Side-chain substitutions in a minibinder against a DUF6036 domain-containing protein

The starting design was a 64-residue minibinder whose three helices lay against a DUF6036 domain-containing protein from Pseudomonadota.

Target sequence: MNLNALFALLDEARRLSGHLDFVVIGSLSILGLAEHFNVPAGMTLSNDLDCYTRDDPRRIFDVLAALGENSAYHQKSGYYLDGVRPGLASLPSGWEQRLIKVERSGLRAWFLDPNDAALSKYARGERRDQRWIRAGIEAGVVSLAMVKSRFGSTNFLDDDERDQARQRVDADQAWIDGATGSSQEPESS

Starting design: MREKLKLFFKLMQLAEDIIESEDNDEELAEEIFDAAFGLFPRQDAGKFYIAFNTGKYQEELDKQ

Modelled complex:
């Protein structure tokens, strides 16, 4: 999905809900960068838009019959809206202040910062999440240093989710170190 | 502009050094990353951040 398709879908959601502001999470949150940066195509392969209405999040569920999976819109366009409840994603403190705004014709999409989105994906830990994160690291839009700096404030579901997310961050650090031939000389005095 | 961009890259490197240190003060590193991003409008900070992460920060300095 590209920004044009995303805004076409959100425009329908605006028309049906009367809301002008939408928070975009999940893999398509990376489209917040697409006006100014070449986003890897592998990061935007999703046909489902994970979002909610910013001012009253539950209003996103009011439009799913028209715009959701298996709707007429989905059958016609190939894209669909997947309404999400805010607070279910594991996100670091400050994520709301880091939202990336893209505005078209008075309609505003608010996208997760890529490093905040990466933390929620480390918490879920699916193979497609790993691929998305590694594509983001290779493109320079995700930084493990920045992810690690936000790890302690992330609202993981429980200690098991936190421990698994930590293991996945460590695995990606090892992958980076092996790919770059990282040389860390302890030369300080 | 060039001096402010040098400061951006120095802050990015400082925060990375903190994360890689044994003490690993995550909150301080986060504050420093946020301060670096505050030096520029979001679009410009994003460009310089990507240049830092891909090792292309000298090319950006030379453009200033």
């Amino acid at each position: 999905m590209n920004l044009n398709a995303l805004f076409a879908l959100l425009d329908e959601a605006r028309r049906l809900s009367g809301h002008l502001d939408f928070v975009v999470i999940g893999s398509l949150s990376i489209l917040g960068l697409a006006e100014h940066f070449n986003v890897p195509a592998g990061m935007t392969l999703s046909n489902d838009l994970d979002c909610y209405t910013r001012d009253d999040p539950r209003r996103i569920f009011d439009v799913l019959a028209a715009l959701g999976e298996n709707s007429a819109y989905h059958q016609k366009s190939g894209y669909y809206l997947d309404g999400v409840r805010p607070g279910l994603a594991s996100l670091p403190s400050g994520w709301e202040q880091r939202l990336i705004k893209v505005e078209r014709s008075g309609l505003r999409a608010w996208f997760l910062d890529p490093n905040d989105a990466a933390l929620s994906k480390y918490a879920r830990g699916e193979r497609r999440d790993q691929r998305w994160i590694r594509a983001g690291i290779e493109a320079g839009v995700v930084s493990l240093a920045m992810v690690k700096s936000r790890f302690g404030s992330t609202n993981f579901l429980d200690d098991d989710e936190r421990d698994q997310a930590r293991q996945r961050v460590d695995a990606d650090q090892a992958w980076i170190d092996g790919a770059t031939g990282s040389s860390q000389e302890p030369e300080s005095s | 502009m060039r001096e402010k961009l040098k400061l951006f890259f120095k802050l990015m490197q400082l925060a990375e050094d903190i994360i890689e240190s044994e003490d690993n003060d995550e909150e301080l590193a986060e504050e420093i990353f946020d301060a670096a991003f505050g030096l520029f409008p979001r679009q410009d900070a994003g460009k310089f951040y990507i240049a830092f992460n891909t090792g292309k920060y000298q090319e950006e300095l030379d453009k200033q």

The binder's first two helices covered the target helix carrying Ala145, Met146, Lys148 and Ser149. Its third helix reached the target loops around His36 and Val141. All structures and effects on binding described here are computed predictions, and none was measured. Each variant was built on, and compared with, the best design so far, called the incumbent.

Tyrosine in place of the binder's Phe33 scored far below the starting design. The phenyl ring in helix 2 had rested on the target's Ala145, Met146 and Ser149, and the variant had no reliable pose. The added hydroxyl may have lacked room or a polar partner.

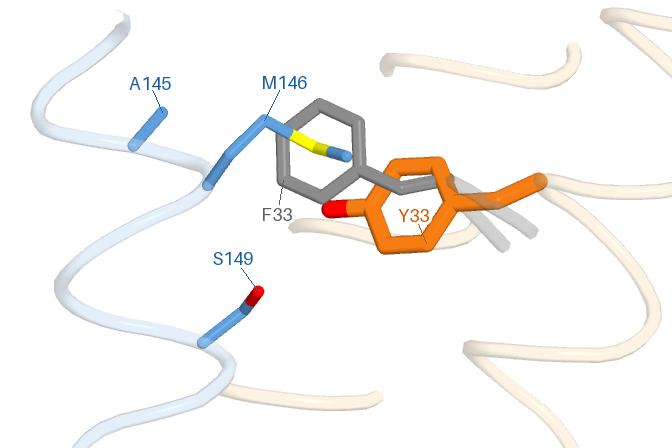
Tyrosine in place of Phe33 (old side chain gray, new orange), beside the target's Ala145, Met146 and Ser149 (blue). Each close-up shows one of several predicted models, with close polar atoms joined by dashes; the text goes by what most predictions agree on, which may be fewer bonds.

With valine in place of Ile19, in helix 1, the modelled interface deteriorated sharply. Isoleucine had lain against the target's Lys148 and Ser149, whereas the variant could not be placed with confidence. Valine is one carbon smaller and perhaps left that space underfilled.

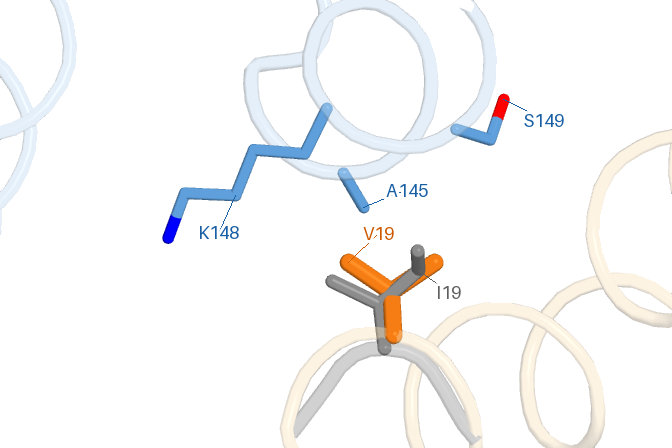
Valine in place of Ile19, laid onto the earlier pose, with target Ala145, Lys148 and Ser149.

Arginine in place of Glu20, also in helix 1, scored far below the incumbent and gave no dependable pose. The glutamate had made no stable contact with the target, so lost contacts did not explain the result.

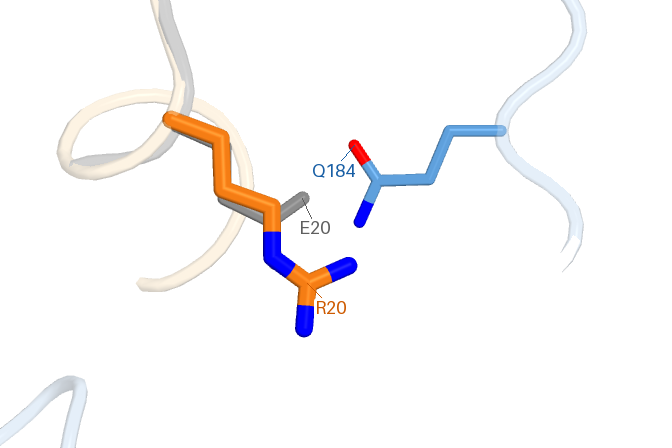
Arginine in place of Glu20, laid onto the earlier pose, with target Gln184.

Methionine in place of Ile19 caused a large deterioration of the modelled interface. No credible pose replaced the packing against the target's Lys148 and Ser149. Methionine is also hydrophobic, but it is unbranched and flexible, which suggested that shape mattered here.

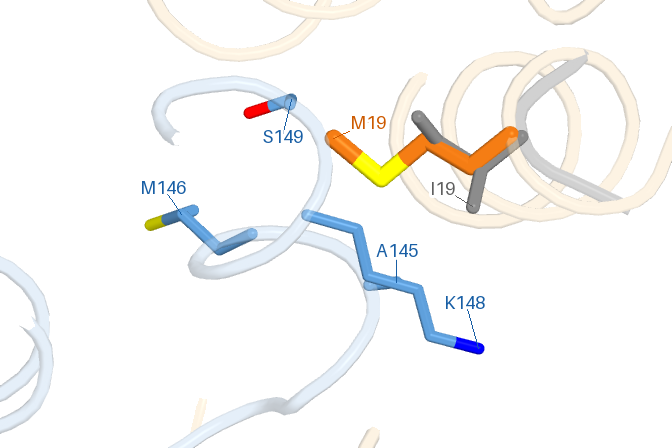
Methionine in place of Ile19, laid onto the earlier pose, with target Ala145, Met146, Lys148 and Ser149.

Threonine in place of Ile19 scored far below the incumbent, leaving the binder's position uncertain. It kept isoleucine's branch near the backbone but was smaller and polar, so branching alone was apparently insufficient.

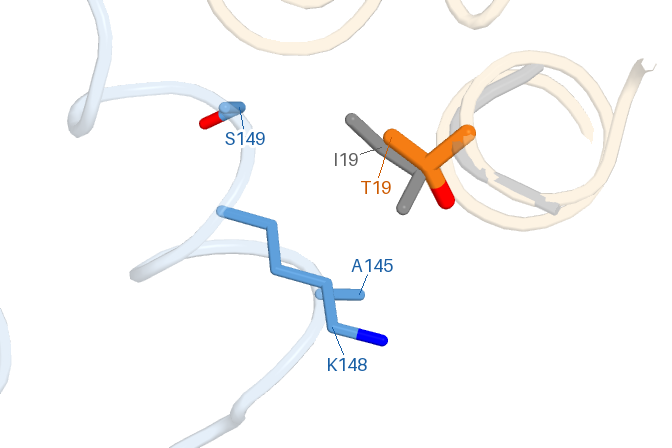
Threonine in place of Ile19, laid onto the earlier pose, with target Ala145, Lys148 and Ser149.

Asparagine in place of Glu30, in helix 2, improved the modelled interface and was carried forward. Glutamate had formed a salt bridge with the target's Arg98. Asparagine gave this up, stayed against Ser149 and hydrogen-bonded to Arg150. A shorter polar side chain may have fitted better beside the target helix.

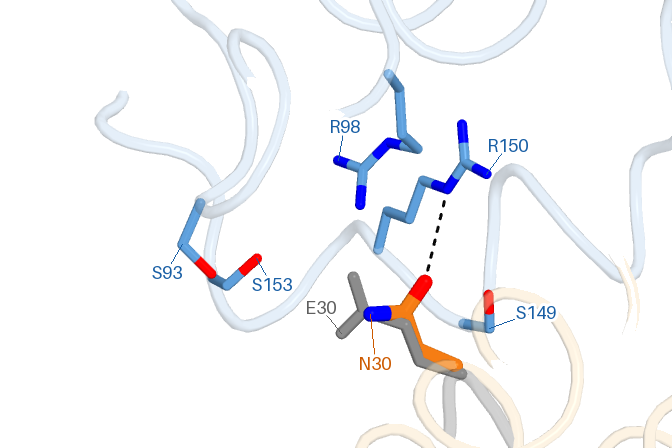
Asparagine in place of Glu30, with target Arg98, Ser149 and Arg150.

Serine in place of Gln43, in helix 3, scored about level with the incumbent and was not kept. Both side chains touched the target's His36, so the smaller one seemed adequate at this stage.

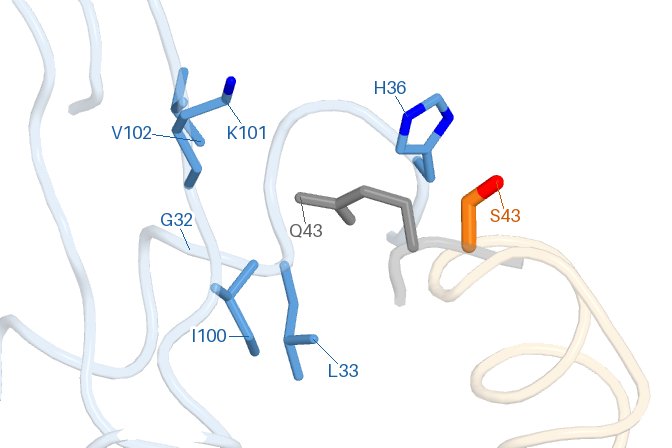
Serine in place of Gln43, with target His36 and nearby Gly32, Ile100 and Lys101.

The variant with tyrosine in place of Glu20 scored above the incumbent and succeeded it. Where glutamate had found no lasting partner, tyrosine leaned against the target's Gln173 and hydrogen-bonded to it. A ring tipped with a hydroxyl can do both, which plausibly extended the interface.

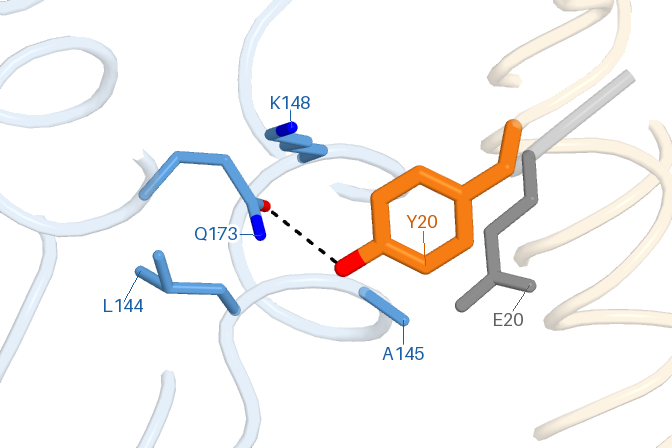
Tyrosine in place of Glu20, with target Leu144, Ala145, Lys148 and Gln173.

Valine in place of Met12, in helix 1, scored far below the new incumbent. The binder's methionine had reached the target's Met146, and the variant had no trustworthy pose. Valine may have been too short for that contact, and it is also less suited to a helix.

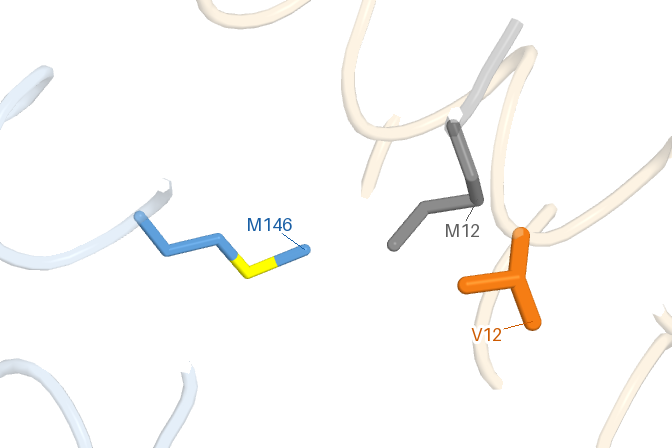
Valine in place of Met12, with target Met146.

Tryptophan in place of the binder's Phe37, in helix 2, improved the modelled interface greatly and was retained. Both rings met the target's Met146, but the broader indole probably covered it more fully. The binder's Gln43 also shifted: it stopped resting on the target's His36, touched Ile100, and gained hydrogen bonds to the Gly32 backbone and, through its own backbone, to His36. This reseating may have contributed.

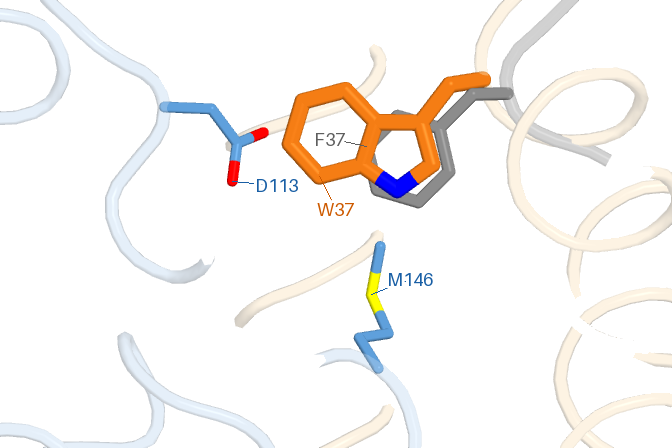
Tryptophan in place of the binder's Phe37, with target Asp113 and Met146.

With serine in place of Asn53, in helix 3, the design scored far below the incumbent and lost its defined pose. Asparagine had sat against the target's Gly140 and hydrogen-bonded to its backbone. Serine was perhaps too short to reach that loop.

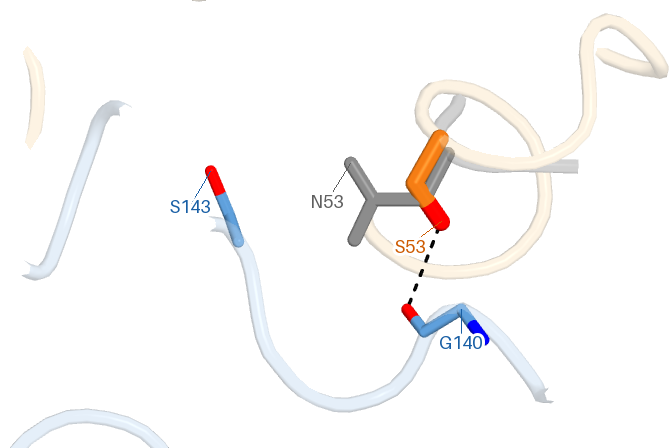
Serine in place of Asn53, with target Gly140 and Ser143.

Proline in place of Phe33 made the modelled interface deteriorate severely, and no convincing pose emerged. It removed the aromatic ring from the target's Ala145, Met146 and Ser149 and, lacking a backbone amide hydrogen, probably disturbed helix 2 as well.

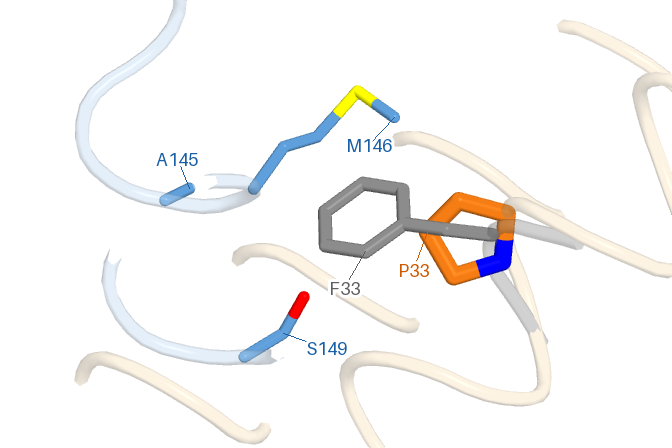
Proline in place of Phe33, laid onto the earlier pose, with target Ala145, Met146 and Ser149.

Aspartate in place of Asn30 left the modelled interface about as good, and asparagine stayed. Both residues touched the target's Ser149, and the earlier hydrogen bond to Arg150 was already absent in the incumbent. Elsewhere, the binder's Asp34 lost a salt bridge with the target's Arg98, and the binder's Arg42 approached the like-charged target Arg150. The tie suggested that length mattered more than charge at position 30.

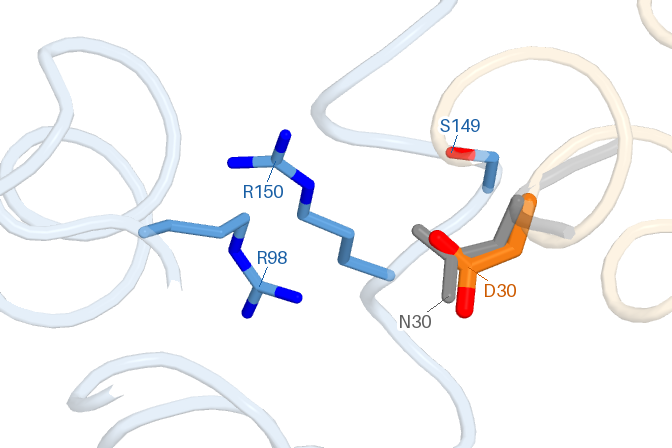
Aspartate in place of Asn30, with target Arg98, Ser149 and Arg150.

Methionine in place of Ile19, now tested in the updated design, scored far below the incumbent. Isoleucine had fitted against the target's Ala145, Lys148 and Ser149, while methionine held no consistent contact. The binder's Glu16 also left target Ala145, and Tyr20 left target Gln173, suggesting that isoleucine had helped seat this stretch of helix 1.

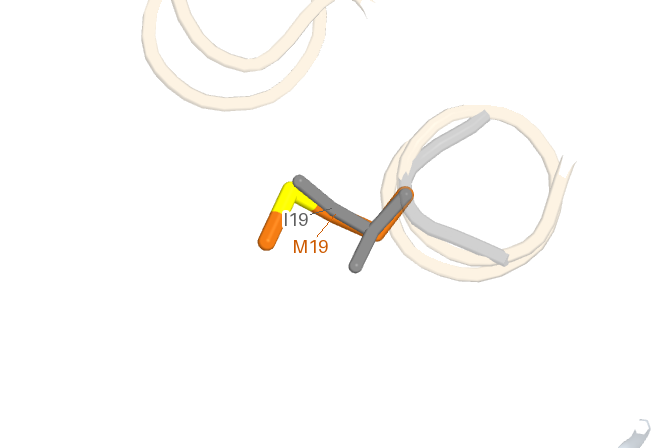
Methionine in place of Ile19, with the old binder laid onto the new pose and no target residue close enough to draw.

Tryptophan in place of Tyr20 produced a steep deterioration of the modelled interface. The larger ring touched the target's Ala145, Lys148 and Gln173 but lost the hydrogen bond to Gln173. The binder's Asp34 gained a salt bridge with target Arg150, while Ile50 and the Gln43 backbone lost contacts with target His36. The extra bulk may have nudged the binder out of register.

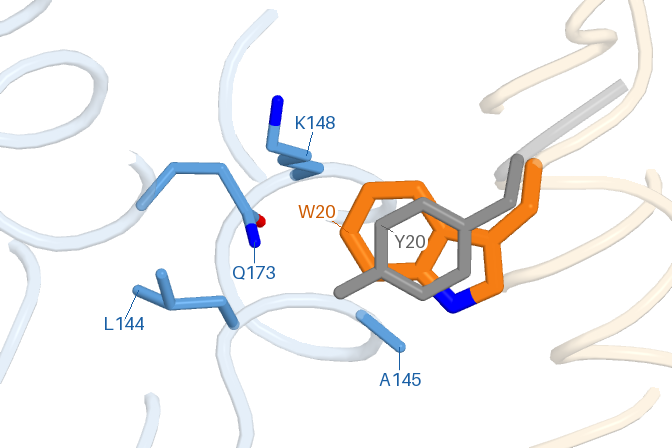
Tryptophan in place of Tyr20, with target Leu144, Ala145, Lys148 and Gln173.

Glutamate in place of Tyr20, a return to the original residue, scored below the incumbent. The packing and hydrogen bond with the target's Gln173 disappeared, and a new salt bridge from the binder's Asp34 to target Arg150 did not compensate. This supported a contribution from tyrosine itself.

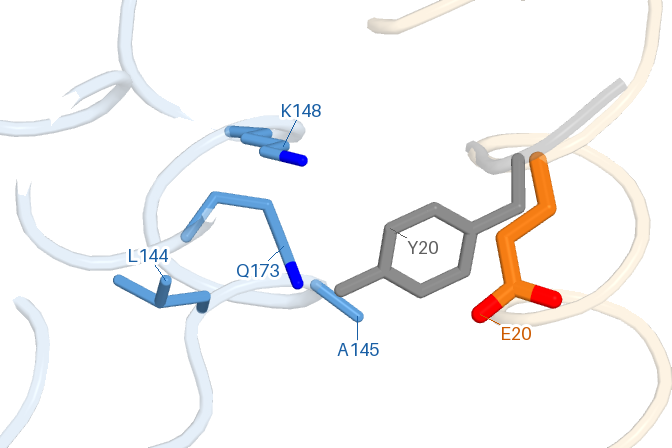
Glutamate in place of Tyr20, with target Leu144, Ala145, Lys148 and Gln173.

Serine in place of Tyr49, in helix 3, scored roughly the same as the incumbent and was not adopted. Tyrosine had hydrogen-bonded to the target's Asn115 and the backbones of Val141 and Ser143, and had lain against Val141, Ser143 and Met146. Serine only grazed Gly140 and Met146. The binder's Ile50 gained contact with target Gly140 but left His36, and Gln43 lost hydrogen bonds to target Gly32 and His36. The contacts did not explain why these losses cost so little.

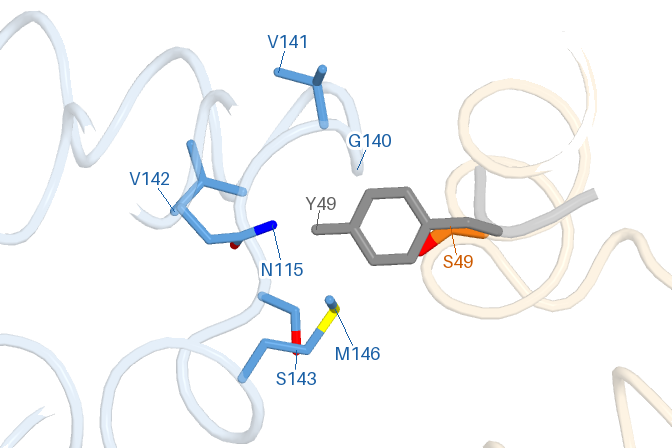
Serine in place of Tyr49, with target Asn115, Gly140, Val141, Ser143 and Met146.

Aspartate in place of Glu26, in helix 2, made no appreciable difference to the modelled interface, so the incumbent stood. The shorter acid kept contact with the target's Ser149 but lost Lys148 and the salt bridge with Arg166, which therefore appeared dispensable.

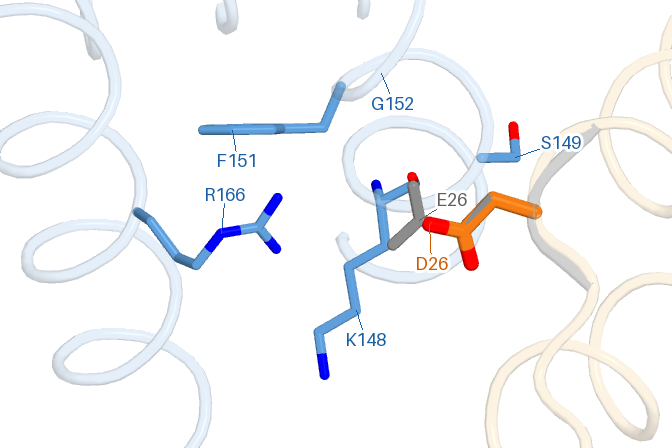
Aspartate in place of Glu26, with target Lys148, Ser149 and Arg166.

The best design overall carried tyrosine in place of Glu20, asparagine in place of Glu30 and tryptophan in place of Phe37. It scored far above the starting design, and its interface was predicted with confidence.

Final design: MREKLKLFFKLMQLAEDIIYSEDNDEELANEIFDAAWGLFPRQDAGKFYIAFNTGKYQEELDKQ

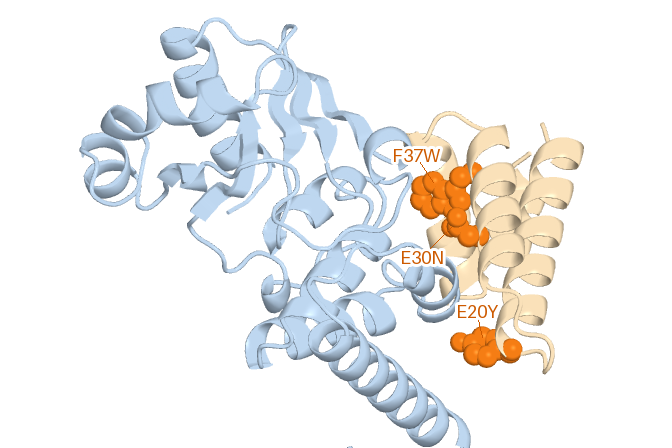
The final complex, with the target pale blue, the binder pale orange and the substituted side chains as orange spheres.

For this target, the predictions favor closely fitted hydrophobic side chains over the helix running from Ala145 to Ser149: isoleucine at binder position 19, phenylalanine at 33, and methionine at 12 with tryptophan at 37 against target Met146. Around that patch they favor tyrosine at 20 for target Gln173, a short polar residue at 30 beside target Ser149, and asparagine at 53 for the target's Gly140 backbone. Positions 26, 43 and 49 each tolerated the smaller residue tried, so a salt bridge or a rich set of contacts did not by itself mark a residue as essential. The predictions argue against valine, threonine or methionine at 19, tyrosine or proline at 33, arginine, tryptophan or glutamate at 20, valine at 12 and serine at 53.